# Designing a nanobody against RaiA

The target is ribosome-associated translation inhibitor RaiA from Christiangramia.

Target sequence: MLAQIQFVKIPTSEALTTYTQNKLKKLTDRFEMINSIDVYFKLENDPGGTGKICEIECSIPGTKVFAATSQHYYEHAVKIALAEIEKQLKKRKAVMMAH

Starting nanobody, numbered sequentially along the chain: QVQLVETGGGLVQAGGSLRLSCAASGNILRFLRMGWFRQAPGKQRELVAAIYSSGDTKYADSVKGRFTISRDNTKGSVYLQMNSLKPEDTAVYYCAATGLGPDGLAYRYWGRGTQVTVSS

The predicted pose of the binder on its target:
């Protein structure tokens, strides 16, 4: 399984990278069908101050699942985006197992 | 890939209303910043309204109070309600979404556009 984390036109953070890698490992331990995960951190000048973005693309056999969220801090964005990815993975796993 | 399809354009008299809809293929649209742009003949394309992934909205000064952008995240649809239309609103209207991945926050997905014509 290949996981990549990119900071898009913003400074890198070792702490955020480590936090995210630990969360990704827990996800991949639970879902064996994951082929790869790409994570992008972005910053948007949102009027509400919630422009810290985490985007996650997760490749599985036959398709990709996506999630993104914009929050006040990146760690919260990671947790929310991964929760949405997990929801989609559970749905896909159930469809695959119905055969 | 995301495909965007605009509907709801047409001919309307000044003072009238139209509602534009933008339907997307795929389920990622609800996570993206969406915008409506317009381009009149001989003019540059301009942002009319945007709805951010946070739900915050932004409008061009020329349409504030008359246009409303909204999103249905369960359908992956974005709407532009256009009220009190003026001949100056005549343009092709485009739905657009920002892309995922390394290219930043540029608008990467574009519809083919729908014509709006406001007669005086």
């Amino acid at each position: 399984m290949l996981a990549q984390i990119q900071f898009v036109k913003i400074p890198t953070s070792e702490a955020l990278t480590t936090y995210t890698q630990n969360k990704l490992k827990k996800l991949t331990d639970r879902f064996e069908m994951i082929n790869s995960i790409d994570v992008y951190f972005k910053l948007e000048n949102d009027p509400g101050g919630t422009g810290k973005i985490c985007e996650i693309e997760c490749s599985i056999p036959g398709t990709k699942v996506f999630a993104a969220t914009s929050q006040h801090y990146y760690e919260h964005a990671v947790k929310i985006a991964l929760a949405e990815i997990e929801k989609q993975l559970k749905k896909r796993k159930a469809v695959m197992m119905a055969h | 890939q995301v495909q965007l399809v605009e509907t709801g354009g047409g001919l309307v008299q000044a003072g009238g209303s139209l509602r534009l809809s933008c339907a997307a293929s795929g389920n990622i649209l609800r996570f993206l910043r969406m915008g409506w742009f317009r381009q009149a003949p001989g003019k540059q394309r301009e942002l009319v309204a945007a709805i951010y992934s946070s739900g915050d909205t932004k409008y061009a000064d020329s349409v504030k109070g008359r246009f409303t952008i909204s999103r249905d995240n369960t359908k992956g649809s974005v709407y532009l309600q256009m009220n009190s239309l003026k001949p100056e609103d005549t343009a092709v209207y485009y739905c657009a979404a920002t892309g995922l991945g390394p290219d930043g926050l540029a608008y990467r997905y574009w519809g083919r556009g729908t014509q709006v014509t406001v007669s005086s």

Every structure and change in binding described here is a computational prediction, not a measurement.

## The CDR3 loop

Problem: In the starting nanobody, our first incumbent, Pro102 of CDR3 rests against RaiA's Tyr40, while Lys58 of CDR2 has no stable contact. What does K58I/P102D do?

Solution: The mutant is a far poorer predicted binder, with no reliable pose. Aspartate may be a bad substitute for a ring lying against tyrosine, though either mutation could be responsible.

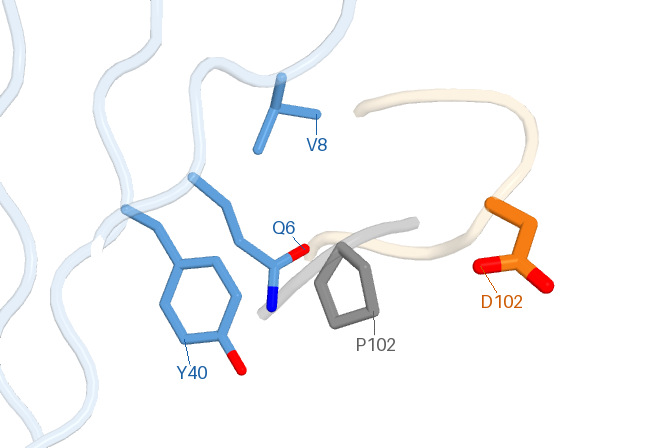
P102D overlaid on the incumbent's pose near RaiA's Tyr40, with the old side chain gray, the new one orange and target residues blue. In every panel, a dashed line is a polar contact in that particular model; some don't hold up in repeat predictions, and the text doesn't count them.

Problem: The backbone of the nanobody's Gly104 hydrogen-bonds to target Lys42. How does G104L fare?

Solution: It is predicted to destabilize the complex, and its placement becomes uncertain. The loop may need glycine's flexibility to make that bond.

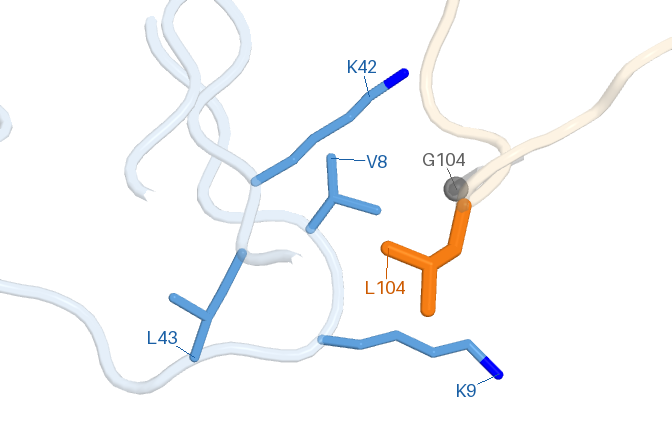
G104L with target Val8, Lys42 and Leu43.

Problem: Thr98 in CDR3 makes no lasting contact with RaiA. Does T98P matter?

Solution: This mutant is a better predicted binder and becomes the incumbent. Pro98 makes no lasting contact either, but the pose shifts. In CDR1, Arg30 now meets target Phe66 and Leu32 meets target Ile53 and Thr69, while Phe31 leaves target Ala67, Ala68 and Glu84. Proline restricts the backbone, so it plausibly acts through loop shape.

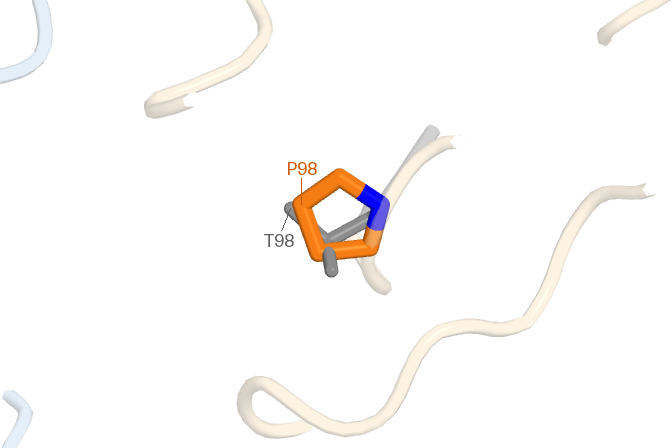
T98P, with no target residue close enough to be drawn.

Problem: Gly101 in CDR3 forms backbone hydrogen bonds with RaiA's Lys42 and Glu55. What happens with G101V?

Solution: The mutation is predicted to destabilize the complex severely, and no convincing pose emerges. A backbone this close to the target probably leaves little room for a side chain.

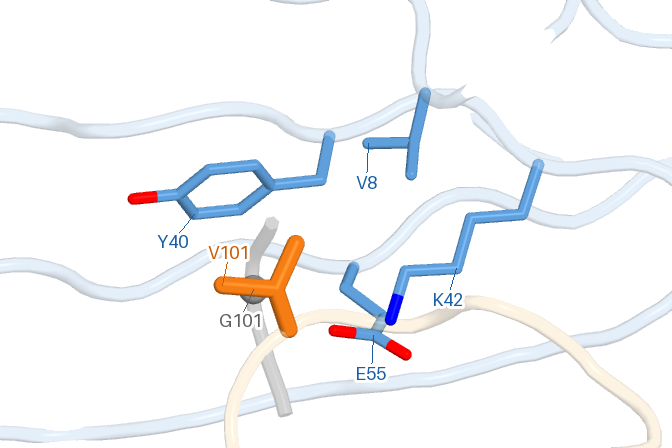
G101V overlaid on the incumbent's pose, with target Tyr40, Lys42 and Glu55.

## Contacts across the three loops

Problem: Asn27 in CDR1 lies against target Phe66. What comes of N27Y?

Solution: The mutant is a poorer predicted binder. Tyr27 still touches Phe66, but the nanobody shifts. It gains contacts, including a backbone bond from Phe31 to target Ser70, yet loses Arg30's contact with Phe66, Ser53's bond to target Ala68 and Lys58's salt bridge to target Asp46. Accommodating the larger ring may cost more than it returns.

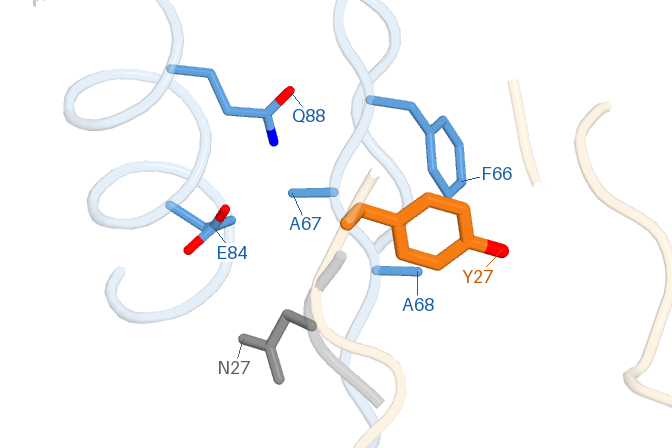
N27Y with target Phe66, Glu84 and Gln88, the old binder overlaid on the new pose.

Problem: Besides Asn27 on RaiA's Phe66, CDR1 supplies Arg33, which forms a salt bridge with RaiA's Glu44. What about N27R/R33G?

Solution: The pair is predicted to destabilize the complex. Both new residues only graze those partners, and in the shifted pose the nanobody's Leu32 leaves target Ile53 and Thr69. The missing salt bridge is a likely cost, but the two effects cannot be separated.

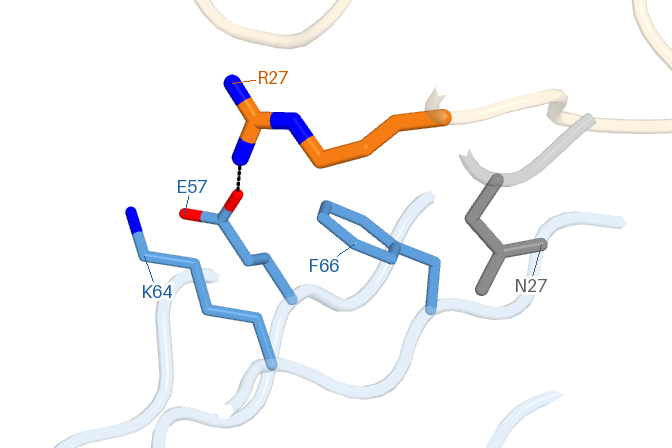
N27R with target Glu57, Lys64 and Phe66.

Problem: The nanobody's Pro102 sits against target Tyr40. How does P102E compare?

Solution: It is a much poorer predicted binder, without a dependable pose. Both acidic replacements have now fared badly, suggesting that proline's rigidity or nonpolar surface matters here.

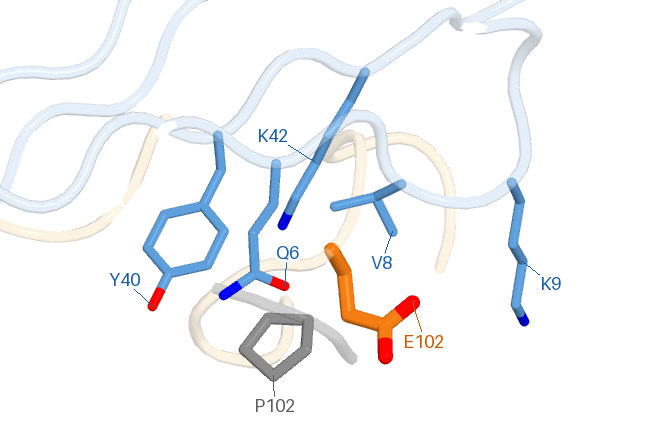
P102E overlaid on the incumbent's pose, with target Val8, Tyr40 and Lys42.

Problem: Leu32 in CDR1 covers a target patch formed by Ile53, Ala68, Thr69 and Ser70. What does L32M do?

Solution: The result is a poorer predicted binder. Of that patch, Met32 keeps only Ile53. Its longer, unbranched chain seems to fit less snugly.

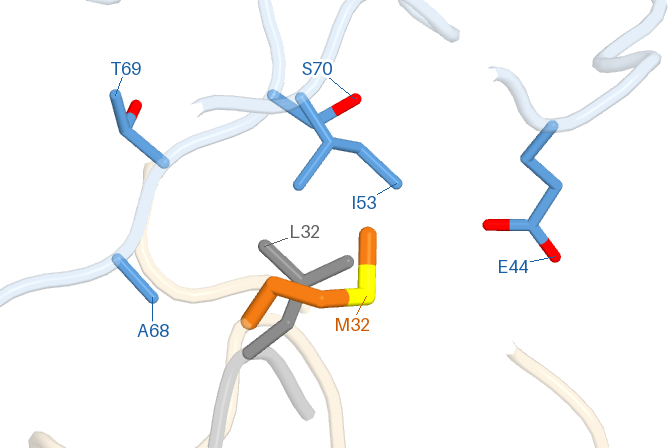
L32M with target Ile53, Ala68, Thr69 and Ser70.

Problem: Ser53 in CDR2 hydrogen-bonds to the backbone of RaiA's Ala68. What is the effect of S53D?

Solution: This change is predicted to destabilize the complex. Asp53 only brushes target Ala68, Thr69 and Ser70, and the salt bridge from nanobody Lys58 to target Asp46 disappears. A charged aspartate normally cannot donate a hydrogen bond as serine does, which may explain the result.

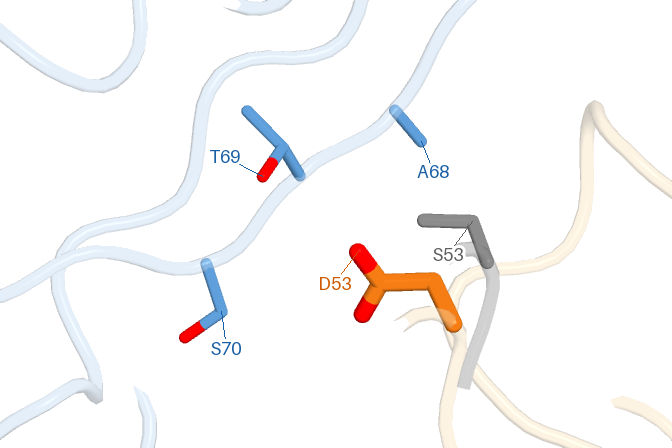
S53D with target Ala68, Thr69 and Ser70.

Problem: In CDR3, Leu100 lightly touches target Lys42 and Glu55, while Leu105 lies against target Lys42, Glu44 and Ile53. How does L100Y/L105W fare?

Solution: The mutant is a far poorer predicted binder and has no trustworthy pose. Aromatic rings may crowd the loop against RaiA, though neither is tested alone.

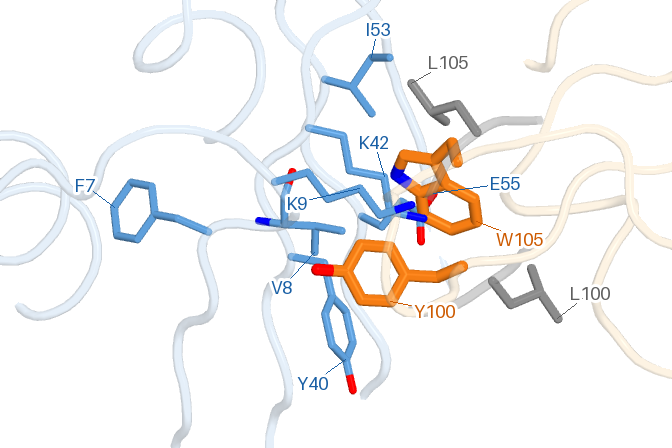
L100Y/L105W overlaid on the incumbent's pose, with target Tyr40, Lys42, Ile53 and Glu55.

## The patch around RaiA's Ile53

Problem: The nanobody's Leu32 occupies this patch, and its Gly99 skims target Lys42 and Glu55. What follows from L32F/G99V?

Solution: Together they are predicted to destabilize the complex greatly, leaving the pose unresolved. Both add bulk near the target, and either might obstruct it.

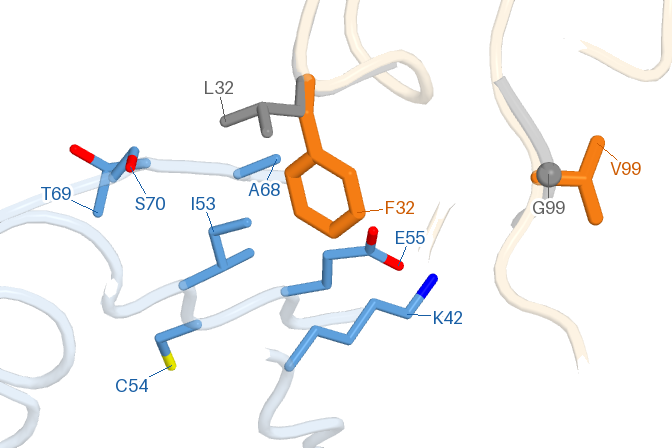
L32F/G99V overlaid on the incumbent's pose, with target Lys42, Ile53, Glu55 and Ala68.

Problem: The nanobody's Leu32 presents a nonpolar surface to target Ile53 and Ala68. What does L32E change?

Solution: It makes a much poorer predicted binder, with no credible pose. Burying a negative charge against these hydrophobic residues is probably costly.

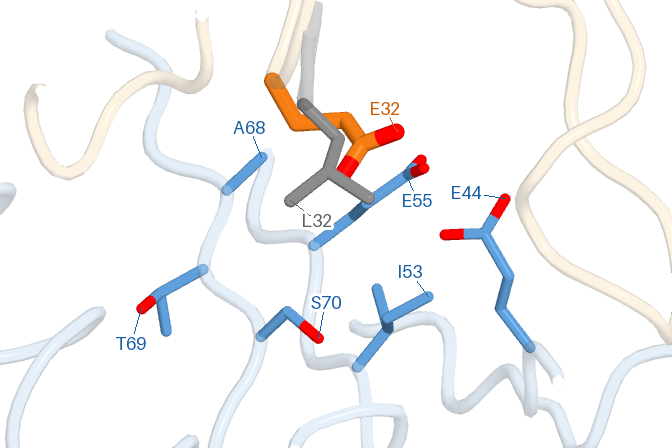
L32E overlaid on the incumbent's pose, with target Glu44, Ile53, Glu55 and Ala68.

Problem: With the nanobody's Leu32 still spanning target Ile53, Ala68, Thr69 and Ser70, how does L32V compare?

Solution: The mutation is predicted to stabilize the complex and joins T98P in the incumbent. Val32 keeps the whole patch, and nanobody Leu29 gains a backbone-to-backbone hydrogen bond with target Ala68. A shorter hydrophobic side chain may let CDR1 settle closer.

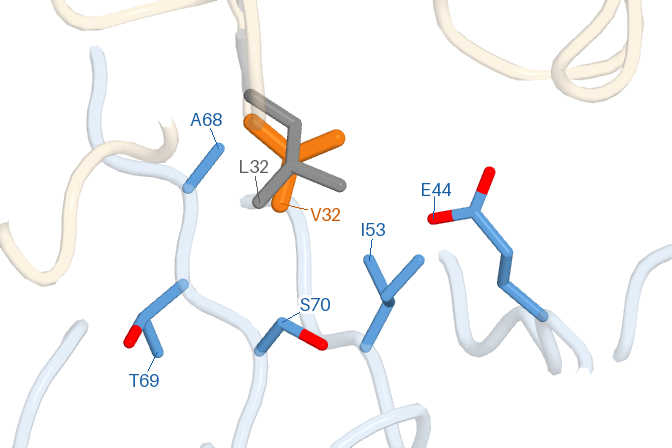
L32V with target Ile53, Ala68, Thr69 and Ser70.

## RaiA's Ala68 strand and the CDR3 loop

Problem: Leu29 in CDR1 now bonds through its backbone to target Ala68. What happens with L29F?

Solution: The mutant is a far poorer predicted binder. Phe29 loses the bond and only grazes target Ala67 and Ala68, while nanobody Asn27 leaves target Phe66. In this setting, the ring appears to unseat CDR1.

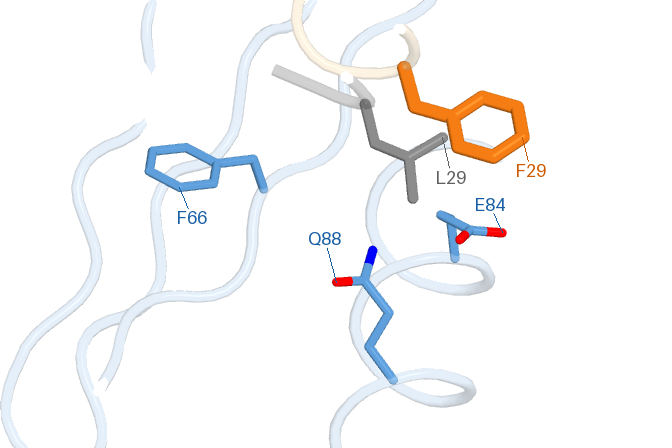
L29F with target Phe66, Glu84 and Gln88.

Problem: The incumbent retains Leu29, bonded to target Ala68, and Asp103 in CDR3, which has no persistent contact. What does L29F/D103G do?

Solution: This combination is a better predicted binder, and both mutations enter the incumbent. Phe29 keeps the backbone bond and reaches the target's helical residues Glu84 and Gln88. Gly103 has no persistent contact, but nanobody Gly99 gains a backbone bond to target Lys42, and Leu100 settles against target Tyr40 and Glu55. Since L29F alone fares badly, D103G makes the difference in this background, perhaps by relaxing CDR3 or removing a charge. It is never tested by itself.

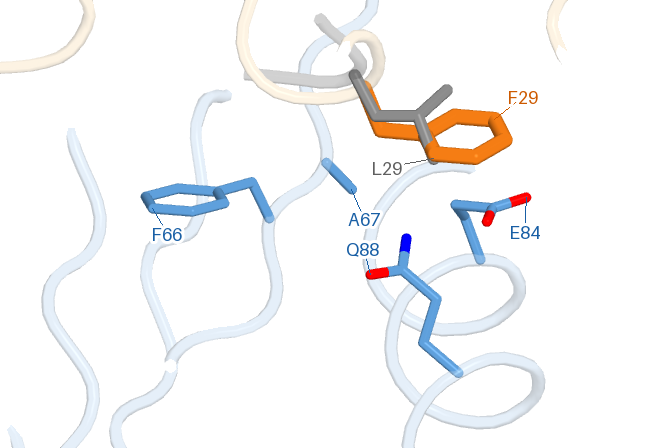
L29F from the double mutant, with target Phe66, Ala67, Glu84 and Gln88.

Problem: The nanobody's Ser53 still hydrogen-bonds to the backbone of target Ala68. How does S53L fare?

Solution: It is predicted to destabilize the complex substantially. Leu53 lies against target Ala68, Thr69 and Ser70, but the pose moves. Despite new contacts from nanobody Phe31 and Tyr52, Phe29 loses its bond to Ala68, and Asn27 leaves target Phe66 and Gln88. Taken with S53D, this suggests the site prefers a small hydrogen-bond donor.

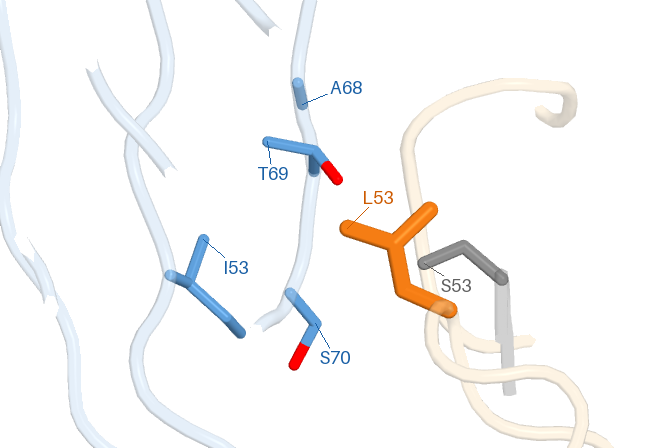
S53L with target Ala68, Thr69 and Ser70, the old binder overlaid on the new pose.

Problem: The nanobody's Phe29 engages target Ala68, Glu84 and Gln88, and its Gly101 bonds to target Lys42 and Glu55. What about F29Y/G101P?

Solution: The mutant is a much poorer predicted binder and cannot be placed reliably. Proline lacks a backbone NH and could disrupt Gly101's bonds, although the tyrosine may also contribute.

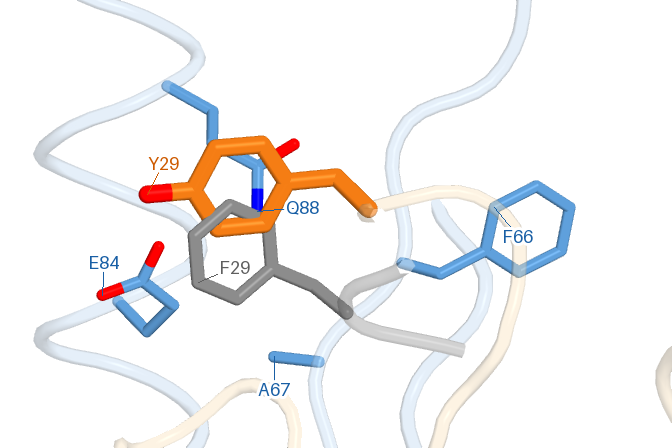
F29Y with target Phe66, Ala67, Glu84 and Gln88.

Problem: Gly101 holds the CDR3 backbone against RaiA's Lys42 and Glu55. What is the effect of G101Y?

Solution: It is predicted to destabilize the complex sharply, with no clear pose. As with valine and proline, the likely trouble is that the space or backbone geometry calls for glycine.

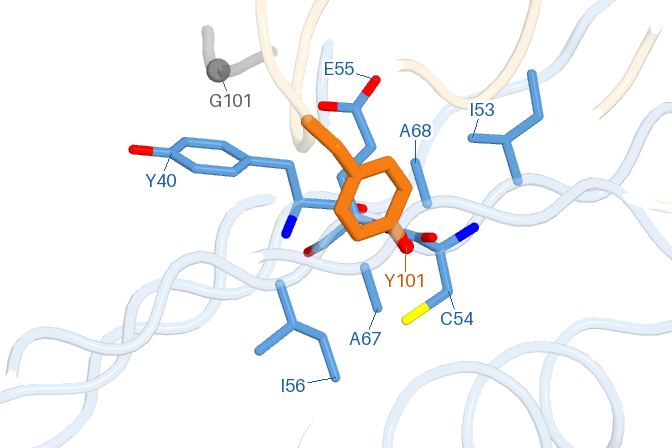
G101Y overlaid on the incumbent's pose, with target Tyr40, Ile53 and Glu55.

## What RaiA wants from a binder

The best design carries L29F/L32V/T98P/D103G. It is a far better predicted binder than the starting nanobody, and its interface is modelled with confidence.

Final sequence: QVQLVETGGGLVQAGGSLRLSCAASGNIFRFVRMGWFRQAPGKQRELVAAIYSSGDTKYADSVKGRFTISRDNTKGSVYLQMNSLKPEDTAVYYCAAPGLGPGGLAYRYWGRGTQVTVSS

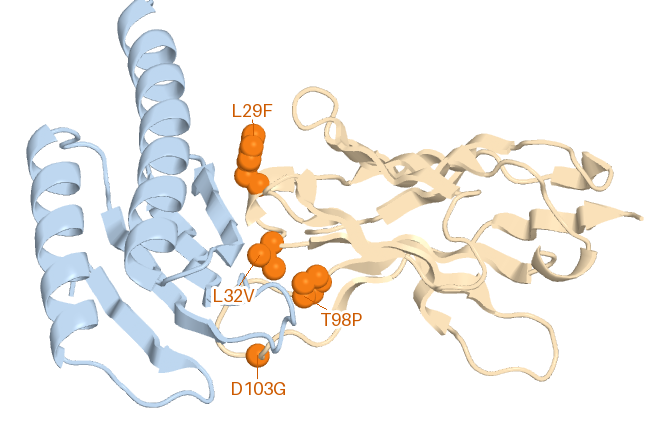
The final complex, with RaiA pale blue, the nanobody pale orange and side chains that differ from the start as orange spheres.

The predictions favor a close fit to RaiA's strands, with much of the hydrogen bonding involving backbone. In CDR3, that means glycine at 99, 101 and 104, with Gly99 bonding to target Lys42 and Gly101 to both Lys42 and Glu55. Pro102 and Leu100 cover target Tyr40, and Leu105 lies across target Lys42, Glu44 and Ile53. Pro98 and Gly103 seem to help indirectly, through loop shape.

In CDR1, they favor a compact hydrophobic valine at 32 for the target's Ile53 patch, and Asn27 beside target Phe66 and Gln88. Phenylalanine at 29 bonds through its backbone to target Ala68 and reaches the helix, but is favored only alongside Gly103. In CDR2, position 53 does best as a small serine bonded to Ala68. The nanobody's Arg33 and Lys58 supply positive partners for target Glu44 and Asp46, though neither is tested alone.

The predictions disfavor acidic residues at nanobody positions 32, 53 and 102, larger side chains at 27 and 53, and replacing Gly101 or Gly104. Added bulk in CDR3 fares badly whenever it is tried, and new contacts do not appear to pay when they displace the hydrogen bonds to RaiA's Ala68.